# Designing a minibinder for ribonuclease P protein component 4

How can one small protein meet charged side chains, greasy patches and an exposed stretch of backbone all at once? That is the problem posed by this site on ribonuclease P protein component 4 from a Thermoproteota archaeon. Every structure and outcome here is computed, and none comes from measurement.

Target sequence: MRRRRFKERKLRAKRIARERIRILLDMADKVSKEDISLAERYGELAKKISIRCRVPIPAEWKWRFCKSCKTLLFPGITAIIRTRSENYPHMTIRCLRCGTVNRRPYAKEKRKLREGLKR

Starting minibinder, 93 residues: MKYYTVPFEFSNGERIEFEIAKDAKRIFILNDKDYLKIYADGEEVYKSRDGVKVSSNDVINLMMAIGEILGPENNYEIEPFASEEDLEEALRQ

Predicted starting complex, target first:
């Protein structure tokens, strides 16, 4: 086998891993209101694949994982989430599994987009 | 009374539209397994048809859309709930 074909197999394996991660995360959301334990296991599997295959969790899902205990968070079930506009909009995310509070400012990025669209 | 119109598109392509008072302060989103409801200062401003499956990412995007419409100068708070019981307790506060 030439080096070129080995590199191609590695790229294919990463593509498969990204798809499996997406499927697991989507399934986690679909079952979360009916079977939260299964939903959390899907999130755990997605994280394990991400680490093993060195493939990042999709950007829109990254903040859904607790920074401390690394579990997938489900709003109103395993995480208390609030957005507030004090100074600028931000989101607080309290993980009910470990108690860690995460903060994420989001209006700063959206404000830049709105200003760009006006121009 | 002045209202904003809030358009939103769920990940399944379904579009909704509802009105929210421009001075709304506390917005609650109930994402029940069978439906979605939105409250602004204790008033129900939206209820979906039964059987709508709304993902957690849809709820978070909806929170962001409401916050964008209200603007950074409004002193608002938005919180999602997964059960009627938790929502009712929060409404009593």
């Amino acid at each position: 086998m030439r080096r070129r074909r080995f590199k191609e197999r590695k790229l294919r394996a990463k593509r498969i891993a990204r798809e499996r991660i997406r499927i697991l995360l989507d399934m986690a959301d679909k079952v979360s209101k009916e079977d939260i334990s299964l939903a959390e296991r899907y999130g755990e599997l997605a994280k394990k694949i991400s680490i093993r295959c060195r493939v990042p969790i999709p950007a829109e899902w990254k903040w859904r994982f607790c920074k401390s205990c690394k579990t997938l968070l489900f709003p109103g079930i395993t995480a208390i989430i609030r957005t507030r506009s004090e100074n600028y909009p931000h989101m607080t995310i309290r993980c009910l599994r470990c108690g860690t509070v995460n903060r994420r400012p989001y209006a700063k990025e959206k404000r830049k987009l709105r200003e760009g669209l006006k121009r | 009374m002045k209202y904003y119109t809030v358009p939103f598109e769920f990940s399944n392509g379904e579009r909704i539209e509802f009105e929210i008072a421009k001075d709304a302060k506390r917005i609650f989103i109930l994402n029940d397994k069978d439906y979605l409801k939105i409250y602004a200062d204790g008033e129900e401003v939206y209820k979906s048809r039964d059987g709508v499956k709304v993902s957690s990412n849809d709820v978070i995007n909806l929170m962001m859309a409401i916050g964008e419409i209200l603007g950074p100068e409004n002193n608002y708070e938005i919180e999602p709930f997964a059960s009627e019981e938790d929502l009712e307790e929060a409404l009593r506060q």

The starting binder lays its first helix against target W63, P75 and M91, and runs its sixth strand alongside target I81 to R84. Each candidate makes substitutions in the parent, the best binder so far.

1. Problem: Would I to T at position 78, with E to D at position 79, hurt the binder's grip? Solution: Yes, it is predicted to weaken binding, so the parent stays. On the binder's strand, T78 keeps the backbone pairing with target T83 and adds hydrogen bonds to it, while the shorter D79 still forms a salt bridge with target R82. Binder P80, however, loses its packing against target I81. The new polar contacts may not repay the cost of shedding water.

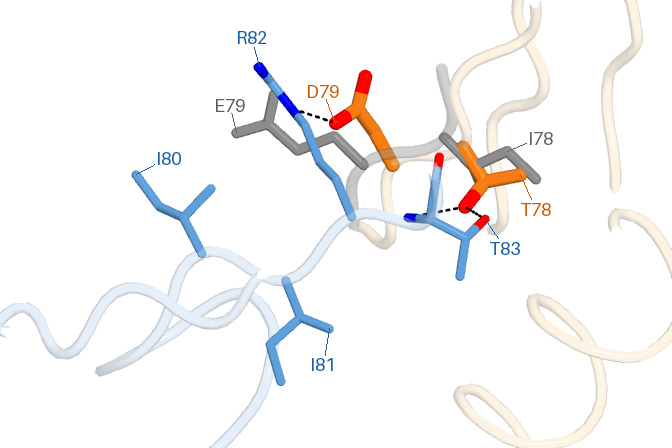
I to T at position 78 and E to D at position 79 beside target I80 to T83, with old side chains gray, new ones orange and target residues blue. Here and below, any dashes link polar atoms that lie close in one sampled model; the text goes by what most predictions agree on, which may be fewer bonds.

2. Problem: Does binding rise after N to L at position 31 and V to M at position 54? Solution: No, predicted binding falls sharply, and both are discarded. In the parent, strand residue N31 and the loop backbone at V54 both hydrogen bond to target K33. Leucine lacks asparagine's polar amide and methionine needs more room than valine, but the candidate cannot be placed reliably on the target, so the cause is uncertain.

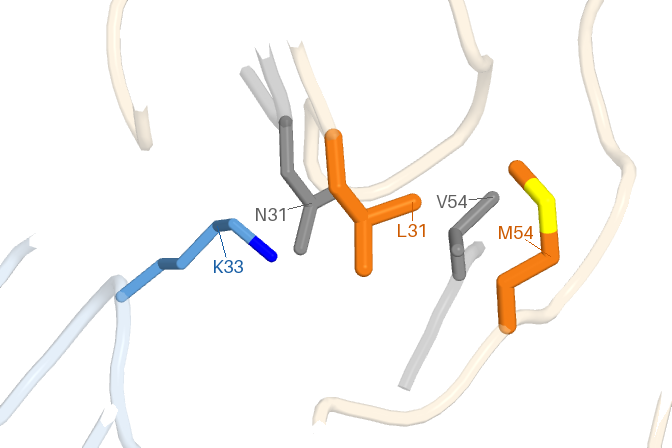
N to L at position 31 and V to M at position 54, near target K33.

3. Problem: Is M to K at position 64, with S to F at position 83, favourable or unfavourable? Solution: Strongly favourable in the prediction, and this becomes the parent. Binder loop residue S83 has no lasting contact, whereas F83 rests against target I77. On the binder's helix, K64 keeps methionine's contact with target Y106 but loses target W63. Covering a greasy isoleucine with an aromatic ring is a plausible source of the gain, though neither substitution is tested alone.

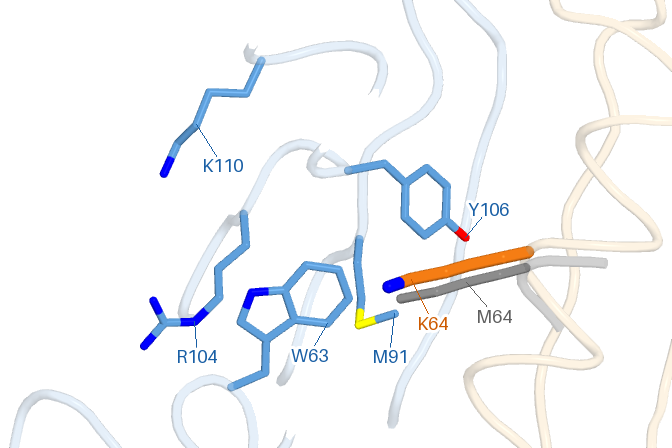
M to K at position 64, with target W63, M91 and Y106.

4. Problem: Can E to A at position 77, with E to N at position 79, be regarded as beneficial? Solution: No, it is predicted to be very detrimental, and the parent stands. On the parent's strand, E77 forms salt bridges with target R82 and R84, and E79 with target R82. Binder A77 only grazes target T83, and N79 lies against target R82 without a charge to offer. Losing these charge pairs probably explains the drop.

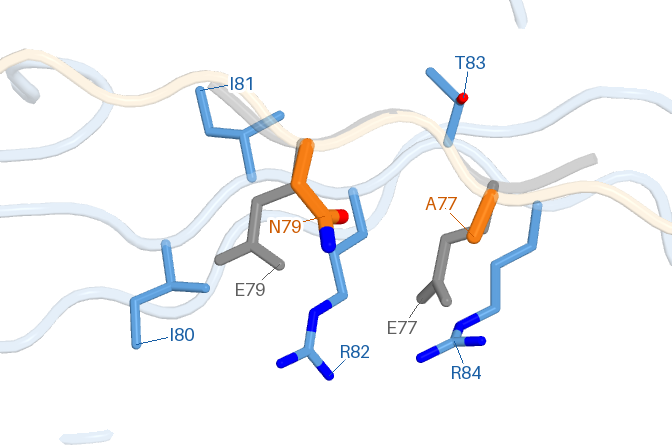
E to A at position 77 and E to N at position 79, with target R82, T83 and R84.

5. Problem: Would D to N at position 32, with M to R at position 63, loosen the binder's hold? Solution: Yes, modelled binding weakens greatly, and neither is kept. In the parent, loop residue D32 just brushes target K33, and helix residue M63 sits against target T83. An arginine might be unwelcome so near the target's own arginines, but no dependable bound arrangement emerges to check that idea.

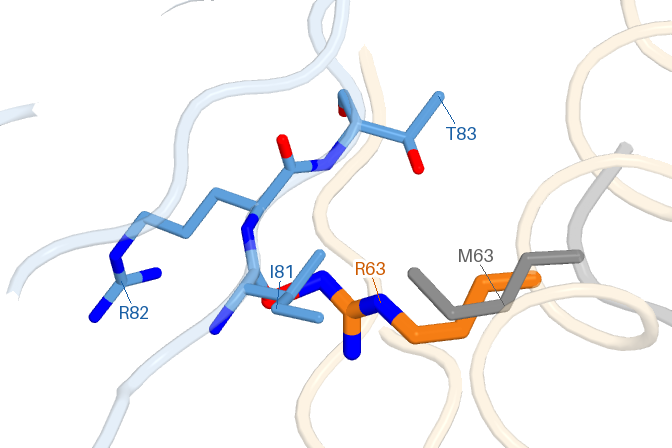
M to R at position 63, beside target I81, R82 and T83.

6. Problem: Does binding rise after P to L at position 80 and D to A at position 86? Solution: No, predicted binding stays about flat, so the parent remains. Unlike proline, leucine has a backbone NH to donate. Binder L80 pairs its backbone with target I81, keeps the packing there and also reaches target P75. On the binder's second helix, A86 gives up a faint contact with target G76. The contacts do not explain why no benefit follows.

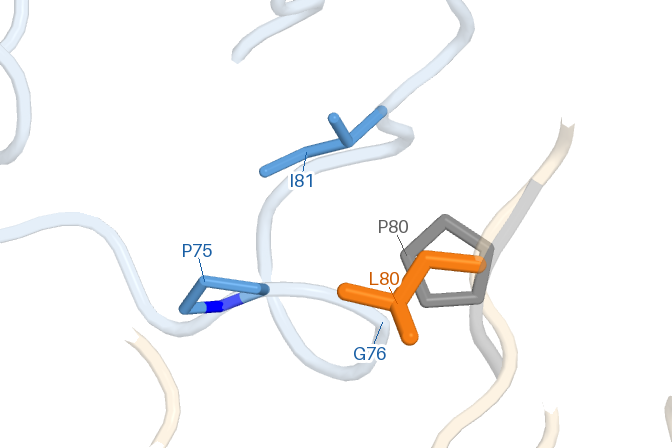
P to L at position 80, with target P75, G76 and I81.

7. Problem: Is E to V at position 68, with E to W at position 79, favourable or unfavourable? Solution: Very unfavourable for computed binding, and the candidate is dropped. On the binder's helix, V68 gains packing with target K110 where glutamate has no stable partner. Binder W79 still leans on target R82 but forfeits the salt bridge, which suggests that bulk cannot stand in for charge here.

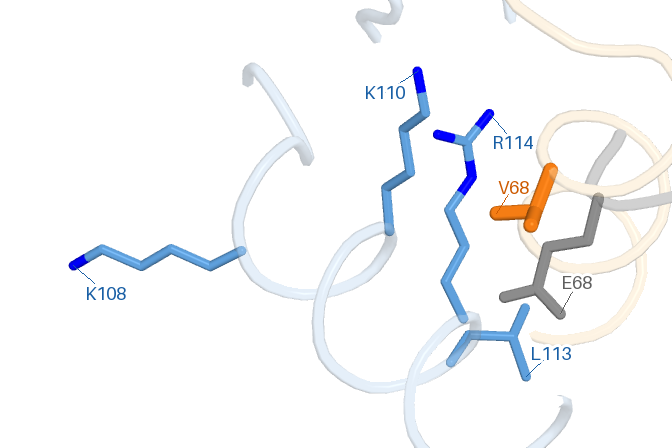
E to V at position 68, near target K108, K110, L113 and R114.

8. Problem: Can E to D at position 68, with P to F at position 80, be considered beneficial? Solution: Yes, predicted binding improves, making this the parent. Binder D68 only skims target Y106. Binder F80 trades proline's packing on target I81 for backbone pairing with it, and lies against target P75. Elsewhere, binder K33 gains a salt bridge with target E34. Leucine at position 80 makes the same backbone pairing in candidate 6 without a gain, so that bond is unlikely to be the whole explanation.

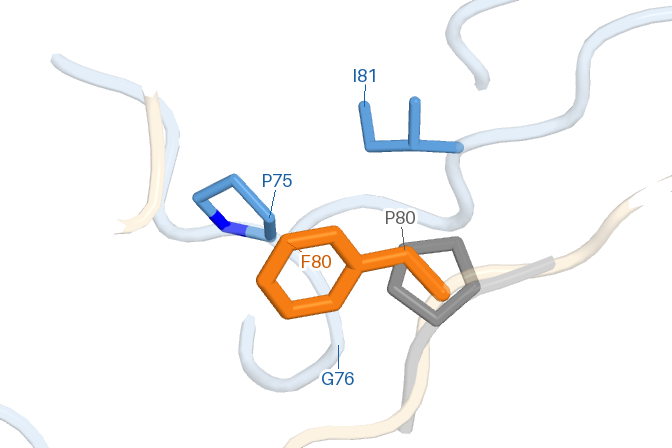
P to F at position 80, with target P75, G76 and I81.

9. Problem: Would D to A at position 32, with Y to N at position 76, hurt the binder's grip? Solution: No, it is expected to improve it, and both loop substitutions are carried forward. Binder position 32 hardly meets target K33 either way. Binder N76 gives up tyrosine's packing on target R84 and S85 and its hydrogen bond to target Y106, but keeps the backbone bonds to target S85 and adds another hydrogen bond there. A small amide may suit this polar loop, although removing the binder's charge at 32 could also matter.

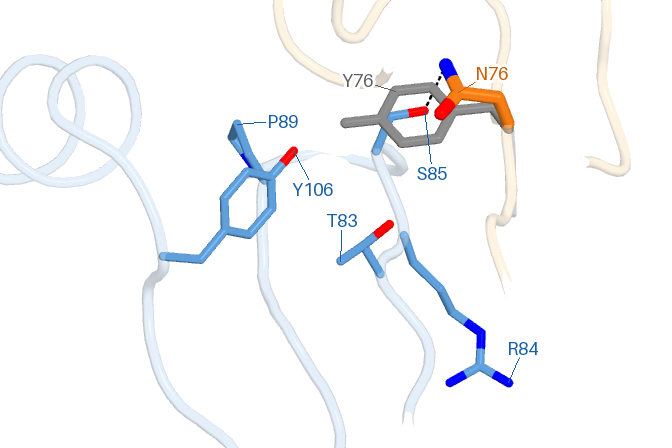
Y to N at position 76, with target R84, S85 and Y106.

10. Problem: Does binding rise after K to Y at position 33 and I to Y at position 78? Solution: No, computed binding falls steeply, and the parent is retained. Binder loop residue Y33 still touches target E34 but cannot form lysine's salt bridge. Binder Y78 keeps its backbone pairing with target T83 and adds packing, yet its neighbour E77 loses a salt bridge to target R82. The lost charge pairs probably outweigh the added surface.

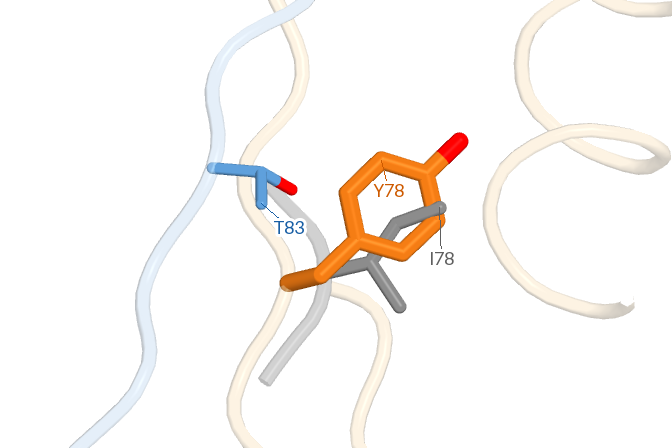
I to Y at position 78, beside target T83.

11. Problem: Is K to Y at position 64, with A to L at position 82, favourable or unfavourable? Solution: Markedly unfavourable in the prediction, so neither is adopted. Binder Y64 leaves target Y106 for target M91 and R104, hydrogen bonding to the arginine. The parent's A82 nestles against target G76 and I77, while L82 contacts target K33, P75 and I77. The larger side chains may crowd the interface, but the contacts alone do not account for the loss.

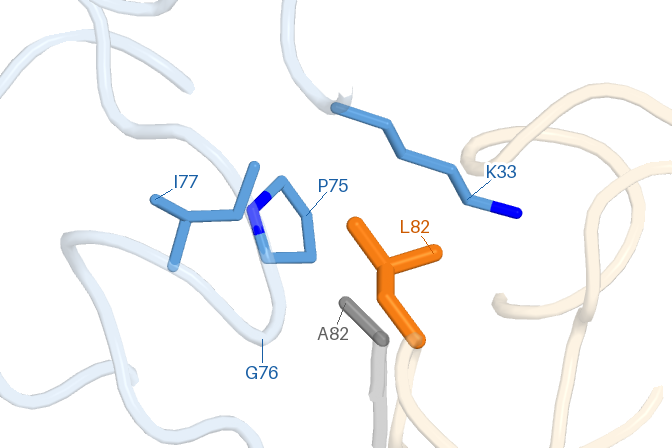
A to L at position 82, with target K33, P75, G76 and I77.

12. Problem: Can S to W at position 56, with N to W at position 57, be regarded as beneficial? Solution: No, it is highly detrimental to modelled binding, and the parent stays. On the binder's helix, W56 keeps serine's contact with target P75 and adds target W63 and R64. Binder W57 spreads over target E60, W61, W63 and R64 but loses asparagine's hydrogen bond to that arginine. Two large rings may fit poorly on this partly charged patch.

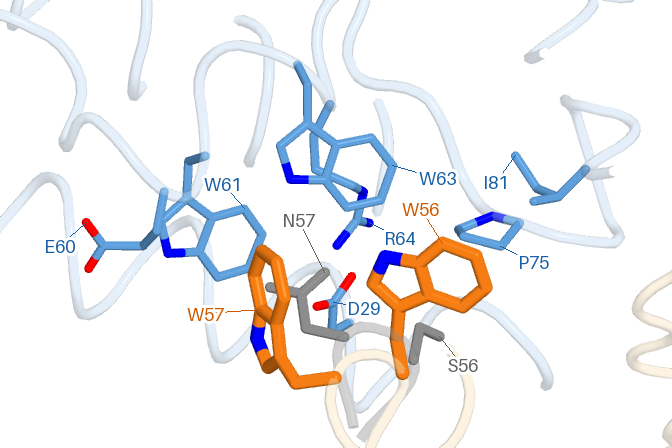
S to W at position 56 and N to W at position 57, with target E60, W61, W63, R64 and P75.

13. Problem: Would N to R at position 74, with N to A at position 75, weaken the binder's hold? Solution: Yes, predicted binding suffers badly, and both are set aside. In the parent, N74 lightly touches target S85 and N75 rests on target E86. Asparagines often support tight turns, so these may shape the loop leading into the binder's strand. That is conjecture, since the candidate has no trustworthy placement.

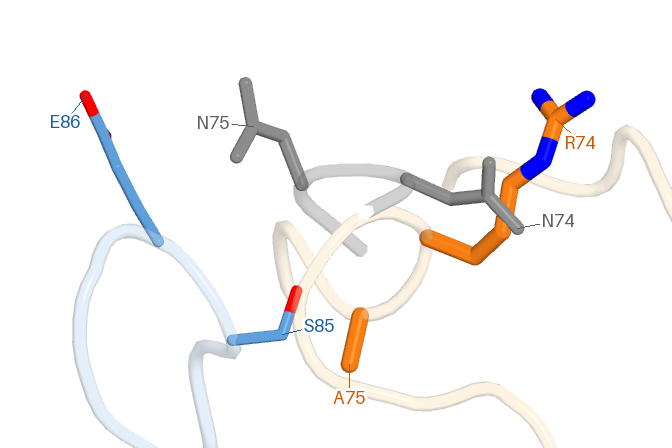
N to R at position 74 and N to A at position 75, laid onto the parent's pose beside target S85 and E86.

14. Problem: Does binding rise after K to M at position 64 and N to Y at position 76? Solution: No, it is predicted to hold roughly steady, leaving the parent in place. Both substitutions restore starting residues. Binder M64 contacts target Y106 as lysine does, and Y76 swaps a hydrogen bond to target S85 for its earlier packing and its bond to target Y106. This cautions against crediting K64 or N76 alone for earlier gains. The backbone bonds to target S85 persist with either side chain.

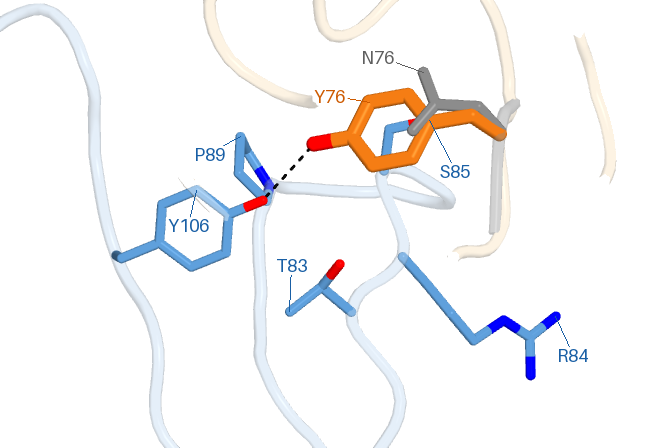
N to Y at position 76, with target R84, S85 and Y106.

15. Problem: Is D to S at position 68, with I to E at position 78, favourable or unfavourable? Solution: Strongly unfavourable for predicted binding, and the candidate is discarded. The binder adopts a different pose, in which S68 lacks aspartate's glancing contacts with target Y106 and E109, and E78 loses the backbone pairing with target T83. Isoleucine favours strand geometry more than glutamate does, so it may help hold this edge in place.

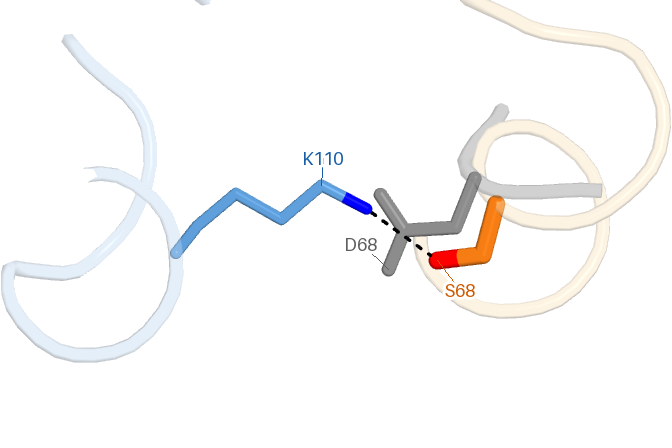
D to S at position 68 near target K110, with the parent laid onto the candidate's pose.

16. Problem: Can E to K at position 79, with F to L at position 80, be considered beneficial? Solution: No, it is predicted to be detrimental, and the parent stands. Binder L80 preserves phenylalanine's contacts with target P75 and I81. Binder K79 stays against target R82, but a salt bridge gives way to neighbouring positive charges, the likelier cause of the decline.

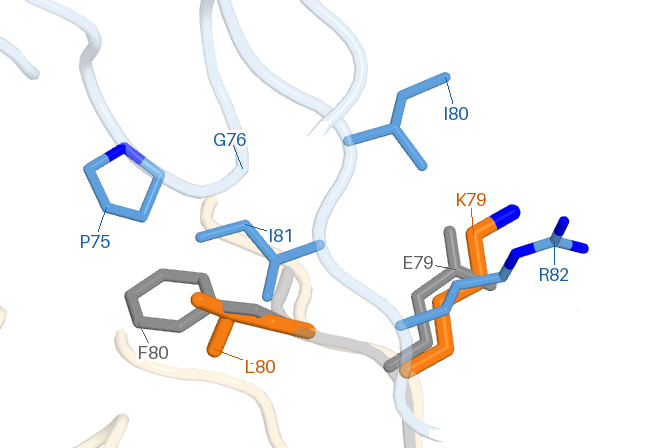
E to K at position 79 and F to L at position 80, with target P75, I81 and R82.

The best design overall is candidate 9, which has a confidently modelled interface and far better predicted binding than the start. It carries K64 and F83 from candidate 3, D68 and F80 from candidate 8, and its own A32 and N76.

Final sequence: MKYYTVPFEFSNGERIEFEIAKDAKRIFILNAKDYLKIYADGEEVYKSRDGVKVSSNDVINLMKAIGDILGPENNNEIEFFAFEEDLEEALRQ

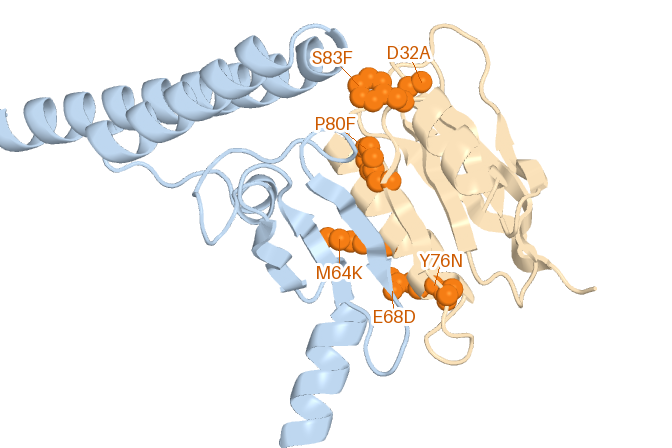
The whole final complex, with the target pale blue, the binder pale orange and side chains that differ from the start as orange spheres.

What does this target want? The predictions favour a binder whose backbone at positions 76, 78 and 80 pairs with target S85, T83 and I81. Position 76 appears to accept asparagine or tyrosine, while designs with isoleucine at 78 fare best. Glutamates at 77 and 79 meet the target's R82 and R84 patch, and lysine at 33 complements target E34. Phenylalanines at 80 and 83, with a small alanine at 82, cover the target loop from P75 to I77. The binder's helix supplies nonpolar I60 (never varied) and M63, a flexible lysine or methionine at 64, and small polar residues at 56 and 57.

Because the substitutions come in pairs, these preferences are inferences. Still, the predictions argue against shortening, neutralising or reversing the acid at binder position 79, disturbing the asparagines at 31, 57, 74 and 75, or adding bulk at 56, 57, 64 and 82 simply to touch more of the target.